# Side-chain swaps in an antibody Fv against an MmcQ-like protein

The target is an MmcQ-like protein from Rhodobacterales: MSDPDITALCAALPGASCSQPFGPEADVWKLAGKIFAIVSTMGGGVSVKCRDTETAHLLIEMGRATPAPYLPRGGWVRIMPGTMPPDELAERIATSYAVIRASLPKRLRDQTLA

Starting Fv (each chain numbered sequentially; H: marks heavy, L: light, and target residues have no prefix): VH: QVQLQESGPGLVKPSETLSLTCTVSGFSEGSYGRHWVRQAPGKGLEWLGVIFSSGITEYNTPFTSRLTISVDTSKNQFSLKLSSVTAADTAVYYCARTYQGIFEHWGQGTLVTVSS VL: EIVLTQSPDFQSVTPKEKVTITCRASQSVYIFLHWYQQKPDQSPKLLIKHASTLESGIPSRFSGSGSGTDFTLTINSLEAEDAATYYCQQNFEFTYTFGQGTKLEIK

Folding the sequences together gives this model.
Amino acid sequence: MSDPDITALCAALPGASCSQPFGPEADVWKLAGKIFAIVSTMGGGVSVKCRDTETAHLLIEMGRATPAPYLPRGGWVRIMPGTMPPDELAERIATSYAVIRASLPKRLRDQTLA
Amino acid sequence: QVQLQESGPGLVKPSETLSLTCTVSGFSEGSYGRHWVRQAPGKGLEWLGVIFSSGITEYNTPFTSRLTISVDTSKNQFSLKLSSVTAADTAVYYCARTYQGIFEHWGQGTLVTVSS
Amino acid sequence: EIVLTQSPDFQSVTPKEKVTITCRASQSVYIFLHWYQQKPDQSPKLLIKHASTLESGIPSRFSGSGSGTDFTLTINSLEAEDAATYYCQQNFEFTYTFGQGTKLEIK
């Protein structure tokens, strides 16, 4: 569950771009201008969007995730290092990307064909 | 200060349904798991199940066929029904809440005796 | 299903001694292992969360360590008030489980 592994997962997603709009302490990953992941450069984990707000509440209620900083609404959670199996983390990142892609206008979604 | 209090009959006949209610008082922010845990006399803690804010329930495997946990948000209550009880179900029953998976608040516990 | 096995089941201990209680999980629970103290006729009380974080108000003679499958609760310089039953509890999956408990008595 290292920064290079998370970075590689995000970078592999079609159309993904990275920037630091909140400063050097976080890498913000976007698809067509919309955030799908925020990766701490300071060991503070990764913030992702869940399939829905109920899933986010469940993860928080179980203690598997915490509320996401910077993104207080809309089903976002933060997953801390060493708290989730690598395969599950990859699924959470992919799900966040898929949710964000589904929210795009069709024109922009079509640009991200696999 | 959050407080939990169990209520319900202290004596239940074999083969009948054990029914308890937990009333939650006091203010707290957040999403909580709402649990039932029991402890037979002289024995350890046994987790029975949980209901999450979403309405999703999870039950401990031995109880999946007999246990129902439900919530009444208008009354700030959640309840336990355990069907087909035997003497082995005699225990102190606790309601409890978890915050981020950790049991932070417990009721006082109520003894339920299953006896003919 | 994740099973937590504590050791020992029972221990009689002299005041001021160091006590070590172990909890073993049947599969990794990462750091999602917590310790509770229960005195007779009382509800459980949280001592340690996330394997090693001392809960506010708990005396510093209590400490926890471990991750994955093997966890330890330590009481340095046991006091008479520490006579109680101790439980580990995990919440890694959707289910919650307790260890079978470790009873400490003072001699």
């Amino acid at each position: 569950m290292s920064d290079p592994d998370i970075t590689a997962l995000c970078a592999a997603l079609p159309g993904a771009s990275c920037s630091q709009p909140f400063g050097p302490e976080a890498d913000v990953w976007k698809l067509a201008g919309k955030i799908f992941a925020i990766v701490s450069t300071m060991g503070g984990g990764v913030s992702v969007k869940c399939r829905d707000t109920e899933t986010a509440h469940l993860l928080i209620e179980m203690g598997r995730a915490t509320p996401a900083p910077y993104l207080p609404r809309g089903g976002w959670v933060r997953i801390m290092p060493g708290t989730m199996p690598p395969d599950e983390l990859a699924e959470r990142i992919a799900t966040s990307y898929a949710v964000i892609r589904a929210s795009l206008p069709k024109r922009l979604r079509d640009q991200t064909l696999a | 200060q959050v407080q939990l209090q169990e209520s319900g009959p202290g004596l239940v006949k074999p083969s009948e349904t054990l029914s308890l209610t937990c009333t939650v008082s006091g203010f707290s922010e957040g999403s909580y798991g709402r649990h039932w845990v029991r402890q037979a006399p002289g024995k350890g803690l046994e987790w029975l199940g949980v209901i999450f804010s979403s309405g999703i329930t999870e039950y401990n495997t031995p109880f999946t066929s007999r246990l129902t946990i439900s919530v009444d948000t208008s009354k700030n209550q959640f309840s336990l029904k355990l069907s087909s009880v035997t003497a082995a179900d005699t225990a102190v029953y606790y309601c409890a809440r978890t915050y981020q998976g950790i049991f932070e608040h417990w009721g006082q516990g109520t003894l339920v005796t299953v006896s003919s | 299903e994740i099973v937590l096995t504590q050791s020992p089941d029972f221990q009689s201990v002299t005041p001021k001694e160091k006590v070590t209680i172990t909890c073993r999980a049947s599969q990794s629970v990462y750091i999602f292992l917590h310790w509770y103290q229960q005195k007779p006729d009382q509800s459980p009380k949280l001592l340690i969360k996330h394997a090693s974080t001392l809960e506010s108000g708990i005396p510093s003679r209590f400490s926890g360590s471990g991750s994955g499958t093997d966890f330890t609760l330590t009481i340095n310089s046991l006091e008479a008030e520490d006579a109680a039953t101790y439980y580990c509890q995990q919440n890694f999956e959707f289910t919650y489980t307790f260890g079978q408990g470790t009873k400490l008595e003072i001699k």

All structures and binding outcomes here are computational estimates, and none has been measured.

## Design 1

Q: What happens when L:F94Y adds a hydroxyl to an aromatic ring in CDR-L3?

A: The swap is computed to be unfavorable against the starting design. Neither version has a reliable placement on the target, so contacts cannot explain the result.

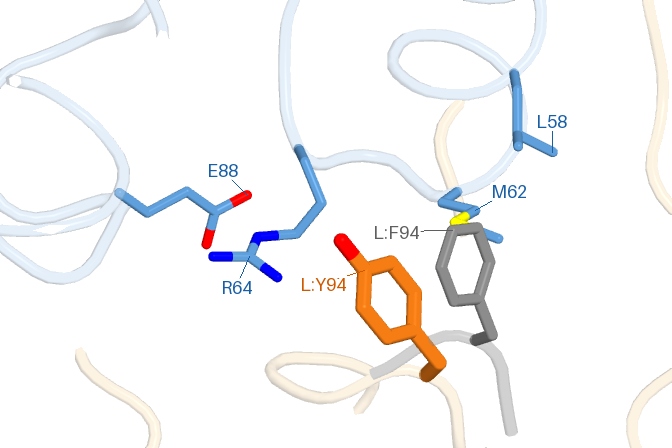
L:F94Y is shown with the old side chain in gray, the new one in orange, and target Leu58, Met62, Arg64 and Glu88 in blue. Here and below, any dashes link polar atoms that lie close in one sampled model; the text goes by what most predictions agree on, which may be fewer bonds.

## Design 2

Q: H:S31H puts an imidazole ring in place of a small hydroxyl in CDR-H1. How does the design fare?

A: It is expected to be a weaker binder than the start. The binding geometry is uncertain with either residue, and the serine stays.

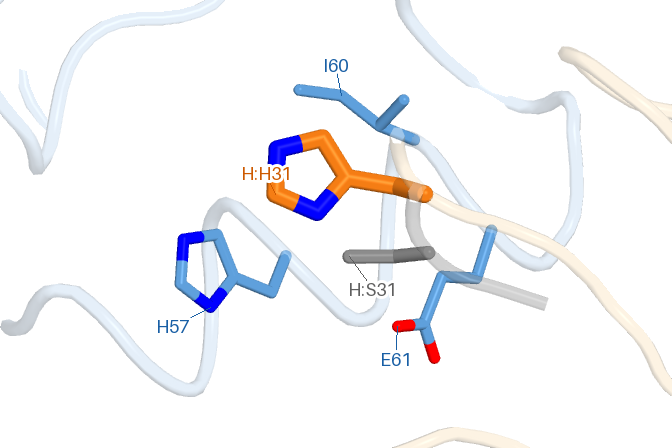
H:S31H is shown with target His57, Ile60 and Glu61.

## Design 3

Q: What is the effect of L:F94N, which trades the CDR-L3 ring for a short amide?

A: It is predicted to be harmful. Tyrosine and asparagine are both more polar than phenylalanine, which may point to a preference for a nonpolar side chain, though there is no dependable pose to check this against.

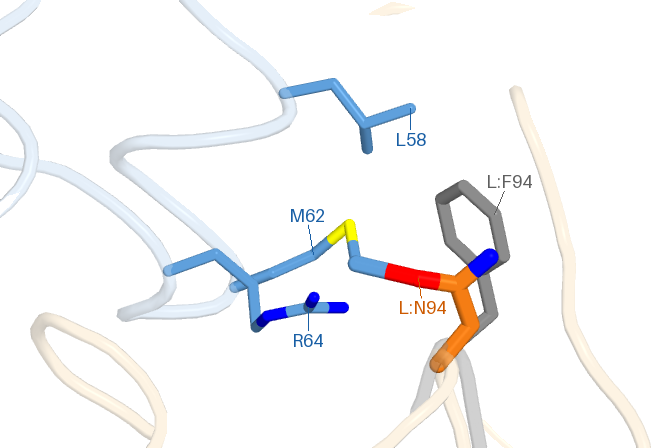
L:F94N appears with target Leu58, Met62 and Arg64.

## Design 4

Q: L:Y30T replaces a CDR-L1 tyrosine with a small, branched threonine. How does this compare with the start?

A: The design is expected to be a weaker binder. Threonine offers much less surface than tyrosine, but neither model is certain enough to show what that surface would meet.

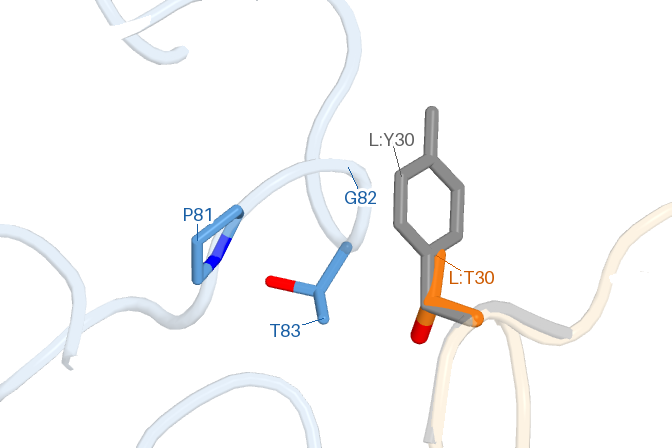
L:Y30T is shown with target Pro81, Gly82 and Thr83, with the old binder laid onto the new pose.

## Design 5

Q: What follows from H:I56F, an aliphatic-to-aromatic swap in CDR-H2?

A: The swap is computed to be unfavorable, and H:Ile56 stays. Both residues are hydrophobic, so size or shape may matter, but the docking remains unresolved.

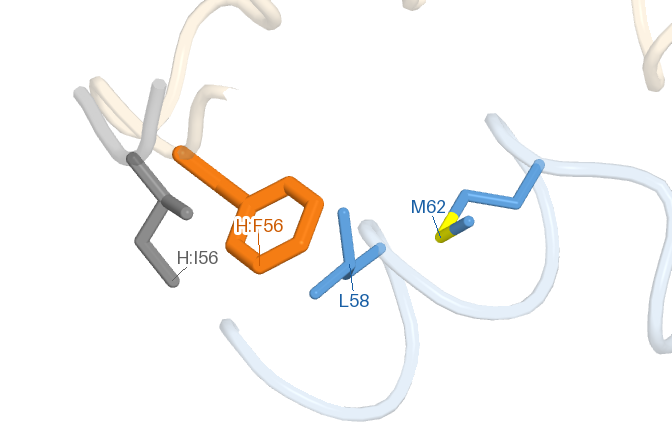
H:I56F is drawn with target Leu58 and Met62.

## Design 6

Q: How does the design respond when H:S54G removes a CDR-H2 side chain?

A: The change is predicted to be harmful. Glycine gives up a hydroxyl and loosens the backbone; without a trustworthy pose, neither effect can be singled out.

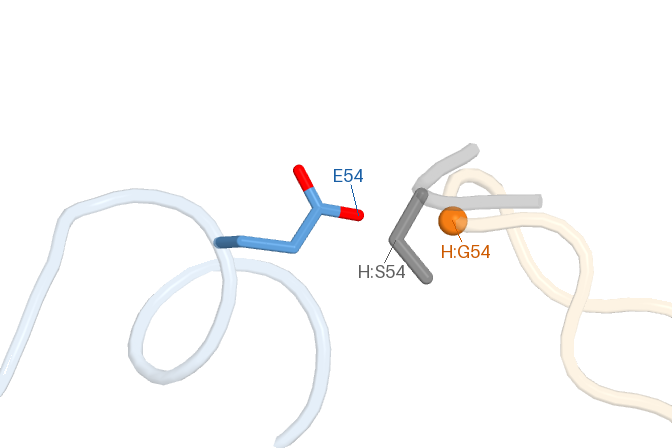
H:S54G is shown with target Glu54.

## Design 7

Q: H:S31G makes the same serine-to-glycine swap in CDR-H1. What is the outcome?

A: A weaker binder is expected, and the start remains the best design so far. Both a larger and a smaller residue fall behind serine here, so size alone is an unlikely explanation. There are still no reliable contacts to consult.

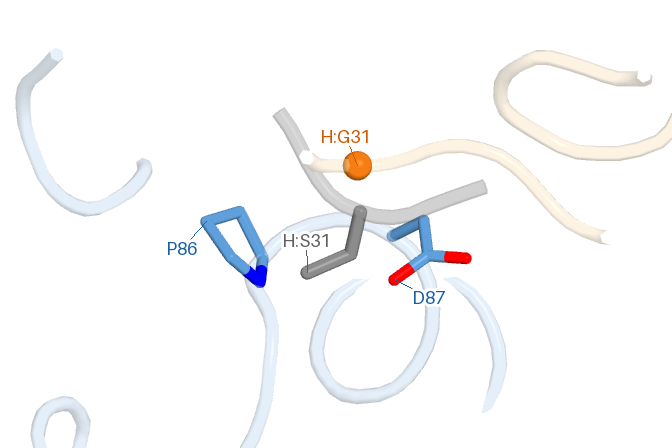
H:S31G appears with target Pro86 and Asp87, with the old binder superimposed on the new pose.

## Design 8

Q: What happens when L:F32L exchanges a CDR-L1 ring for a branched aliphatic side chain?

A: The modelled interface improves, and this becomes the best design so far. The Fv now takes a defined position, with L:Leu32 resting against Thr83 in a target loop. Leucine stays hydrophobic while being smaller and more adaptable, so it may fit where a rigid ring does not. That is an inference, since the phenylalanine's own contacts are unknown.

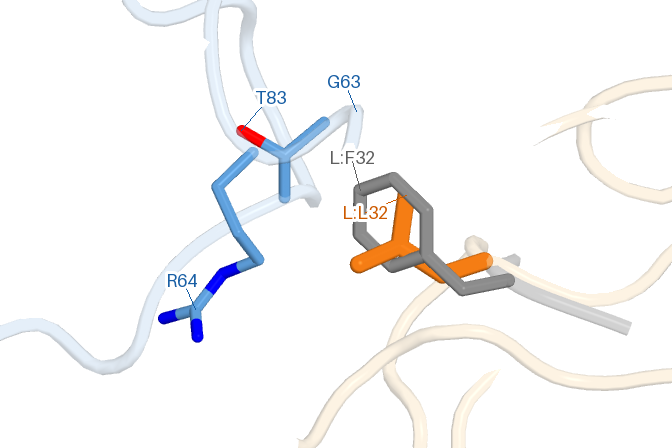
L:F32L is shown with target Gly63, Arg64 and Thr83.

## Design 9

Q: With L:Leu32 in place, how does H:S31R, a long and positively charged replacement in CDR-H1, perform?

A: It is predicted to be helpful and is carried forward. Serine only lies against Glu61 on a target helix, whereas H:Arg31 packs against His57 and Glu61 and forms a salt bridge with the glutamate. Reach combined with charge probably explains the gain. Glycine has neither, and histidine is shorter and mostly neutral, although both were tried before L:F32L.

CDR-H2 also adjusts. H:Ser53 loses its backbone and side-chain hydrogen bonds to Glu61, the backbone of H:Ser54 bonds to that residue instead, and H:Ile56 meets Leu58.

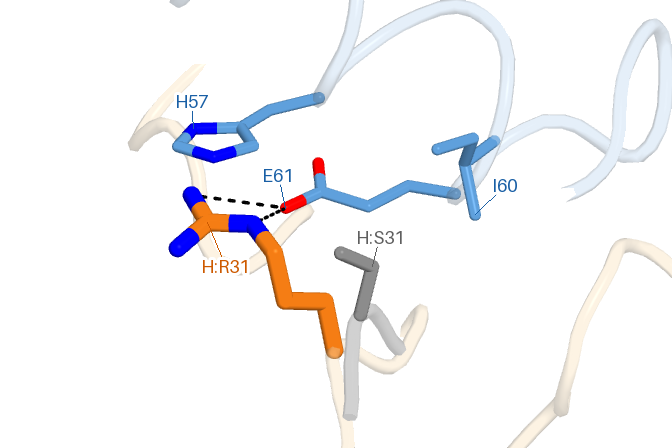
H:S31R is drawn with target His57, Ile60 and Glu61.

## Design 10

Q: L:T95P introduces a proline into CDR-L3. What does it do to the best design so far?

A: The swap is computed to be favorable and is kept. Neither threonine nor proline makes lasting contact with the target, so the effect appears indirect, perhaps through proline restricting the loop's shape. Elsewhere, H:Gly101 gains a backbone-to-backbone hydrogen bond with Glu61, while L:Asn91 loses its hydrogen bond to the Met62 backbone.

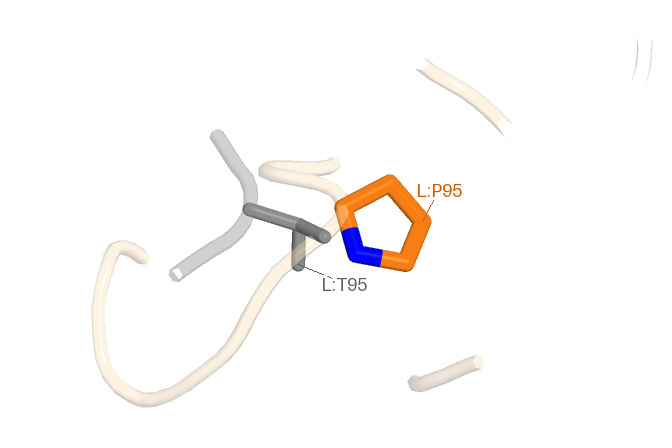
L:T95P is shown with no target residue near enough to be drawn.

## Design 11

Q: What comes of L:Y96W, which enlarges an aromatic side chain in CDR-L3?

A: The design is expected to be a stronger binder and becomes the best design so far. Tyrosine only grazes Met62 of the target helix, while L:Trp96 packs against it. The broader indole plausibly offers a better surface for methionine's flexible, sulfur-containing side chain. In CDR-H3, H:Gln100 also gains contact with Ile60.

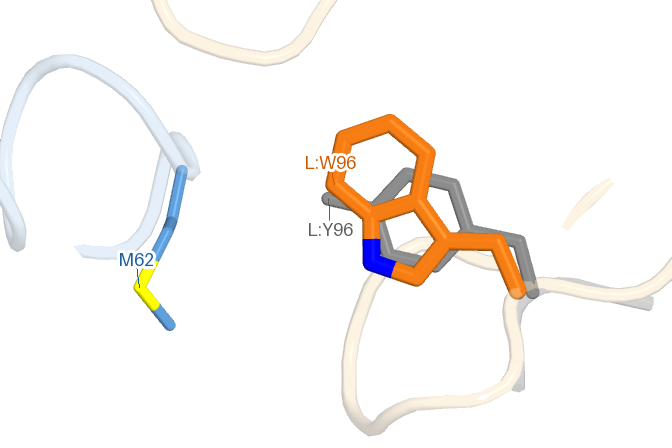
L:Y96W appears with target Met62.

## Design 12

Q: H:Q100R places a positive charge in CDR-H3. How does the design compare?

A: The modelled interface is about as good as before, and the swap is not adopted. Glutamine lies against Ile60 on the helix, whereas arginine meets Pro67 in the following loop. L:Trp96 also loses its packing with Met62. The new contact may offset these losses, but the charge finds no salt-bridge partner.

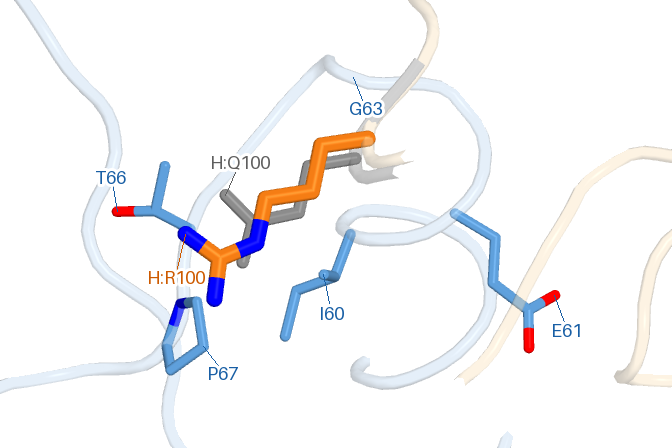
H:Q100R is shown with target Ile60, Glu61, Gly63, Thr66 and Pro67.

## Design 13

Q: What is the result of H:S53Y, which puts a large aromatic residue into CDR-H2?

A: It is predicted to be harmless but brings no gain, so serine stays. H:Ser53 only brushes Glu61, while H:Tyr53 makes a backbone hydrogen bond to it. Meanwhile, H:Ser54 loses a hydrogen bond to Glu61 and L:Trp96 slips off Met62. The bonding around the glutamate seems merely redistributed, with no clear role for the ring.

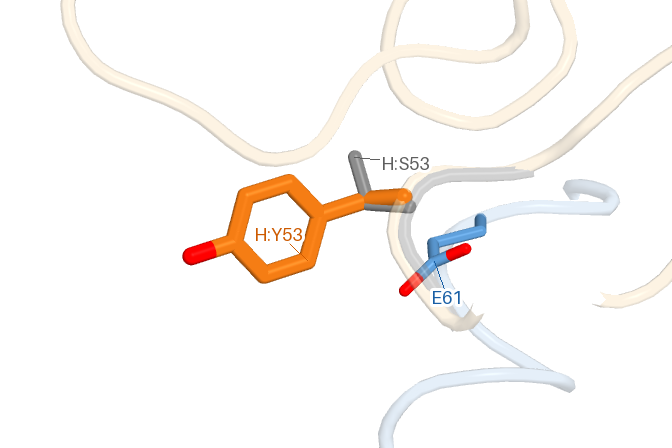
H:S53Y is drawn with target Glu61.

## Design 14

Q: L:F92Q swaps a CDR-L3 phenylalanine for a flexible amide. What happens?

A: The modelled interface deteriorates, and the swap is dropped. L:Phe92 packs against the target loop residues Arg64 and Pro85 and makes a backbone hydrogen bond to Arg64. Glutamine keeps the bond but loses the packing, and the contact between L:Trp96 and Met62 goes too. That last loss also occurs in neutral designs, so the missing ring is the likelier cause: aromatic faces pair well with both proline and arginine.

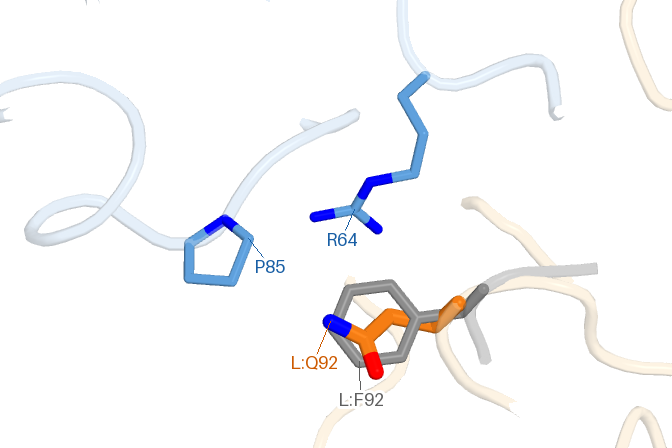
L:F92Q appears with target Arg64 and Pro85.

## Design 15

Q: How does H:Q100V, a short hydrophobic replacement in CDR-H3, affect the design?

A: It is computed to be unfavorable, so glutamine remains. Valine touches Thr66 instead of Ile60, while H:Phe52 loses its packing with Leu58 and L:Trp96 with Met62. Since glutamine and arginine perform alike, this position may prefer a long, flexible side chain with a polar end. Branching close to the backbone could disturb how the Fv sits on the helix.

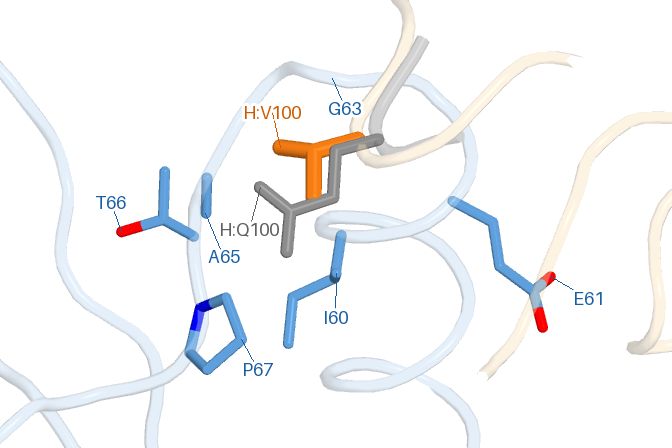
H:Q100V is shown with target Ile60, Glu61, Gly63, Ala65, Thr66 and Pro67.

## Design 16

Q: L:N91M replaces a CDR-L3 amide with a longer, nonpolar side chain. What is the effect?

A: The swap is computed to be roughly neutral and is not carried forward. Asparagine sits at the fringe of Met62 and Arg64, whereas methionine settles against Gly63. L:Trp96 loses its packing with Met62, so the design may simply trade one nonpolar contact for another.

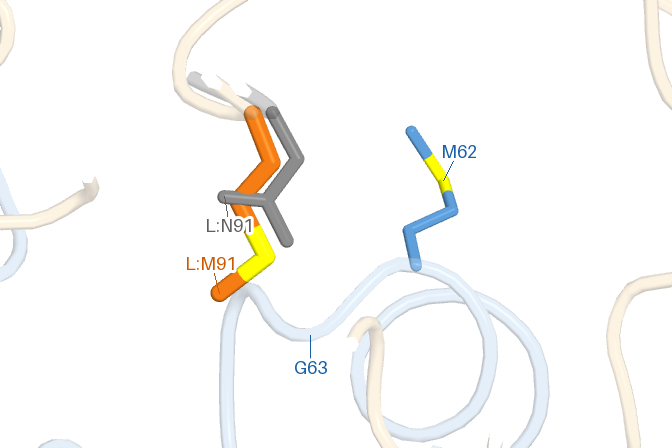
L:N91M is drawn with target Met62 and Gly63.

## Design 17

Q: What happens when L:F94V shrinks a CDR-L3 ring to a small aliphatic side chain?

A: The swap is predicted to be harmless, with no advantage, and the best design so far keeps phenylalanine. L:Phe94 packs against Met62, which valine scarcely reaches, but L:Asn91 regains its hydrogen bond to the Met62 backbone and may compensate. Tolerating valine but not tyrosine or asparagine fits a preference for nonpolar residues, although those polar swaps were made in the starting design.

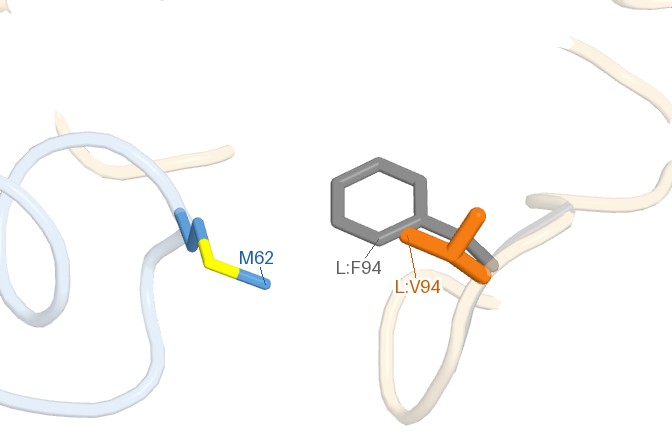
L:F94V appears with target Met62.

## The best design overall

Design 11 ranks highest, combining L:F32L, H:S31R, L:T95P and L:Y96W. Its interface is confidently modelled, and it is expected to be a far stronger binder than the start.

Its sequence is: VH: QVQLQESGPGLVKPSETLSLTCTVSGFSEGRYGRHWVRQAPGKGLEWLGVIFSSGITEYNTPFTSRLTISVDTSKNQFSLKLSSVTAADTAVYYCARTYQGIFEHWGQGTLVTVSS VL: EIVLTQSPDFQSVTPKEKVTITCRASQSVYILLHWYQQKPDQSPKLLIKHASTLESGIPSRFSGSGSGTDFTLTINSLEAEDAATYYCQQNFEFPWTFGQGTKLEIK

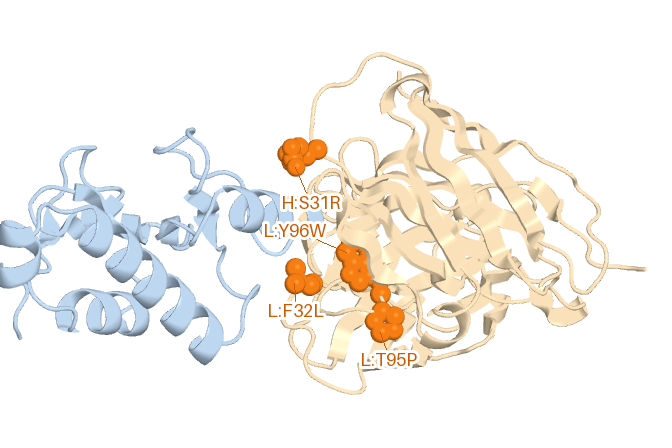
The whole final complex is shown with the target in pale blue, the binder in pale orange, and side chains that differ from the start as orange spheres.

## What this target wants from a binder

On the target helix, the predictions favor polar partners for Glu61 and nonpolar cover for its neighbors. A long, positive side chain, H:Arg31, pairs with Glu61 and reaches His57, while H:Ser54 and the H:Gly101 backbone hydrogen-bond to the same glutamate. H:Phe52 and H:Ile56 cover Leu58, and H:Phe52, L:Phe94 and the large ring of L:Trp96 gather around Met62. H:Gln100 meets Ile60 from a position that seems to need length and flexibility.

On the target loops, the predictions favor hydrophobic light-chain residues of suitable shape. L:Leu32 fits against Thr83, and L:Ile31 contacts Gly82 and Thr83, with a backbone hydrogen bond to Gly82. The rings of L:Tyr30 and L:Phe92 rest on Pro85, with L:Phe92 also engaging Arg64. L:Pro95 is favored without steady target contact, possibly because it shapes CDR-L3.

The predictions argue against phenylalanine in place of L:Leu32, glutamine in place of L:Phe92 and valine in place of H:Gln100. With less structural support, they also disfavor polar replacements for L:Phe94, as well as L:Y30T, H:I56F, H:S54G, H:S31H and H:S31G. Added bulk or charge that only exchanges one contact for another is expected to bring no gain.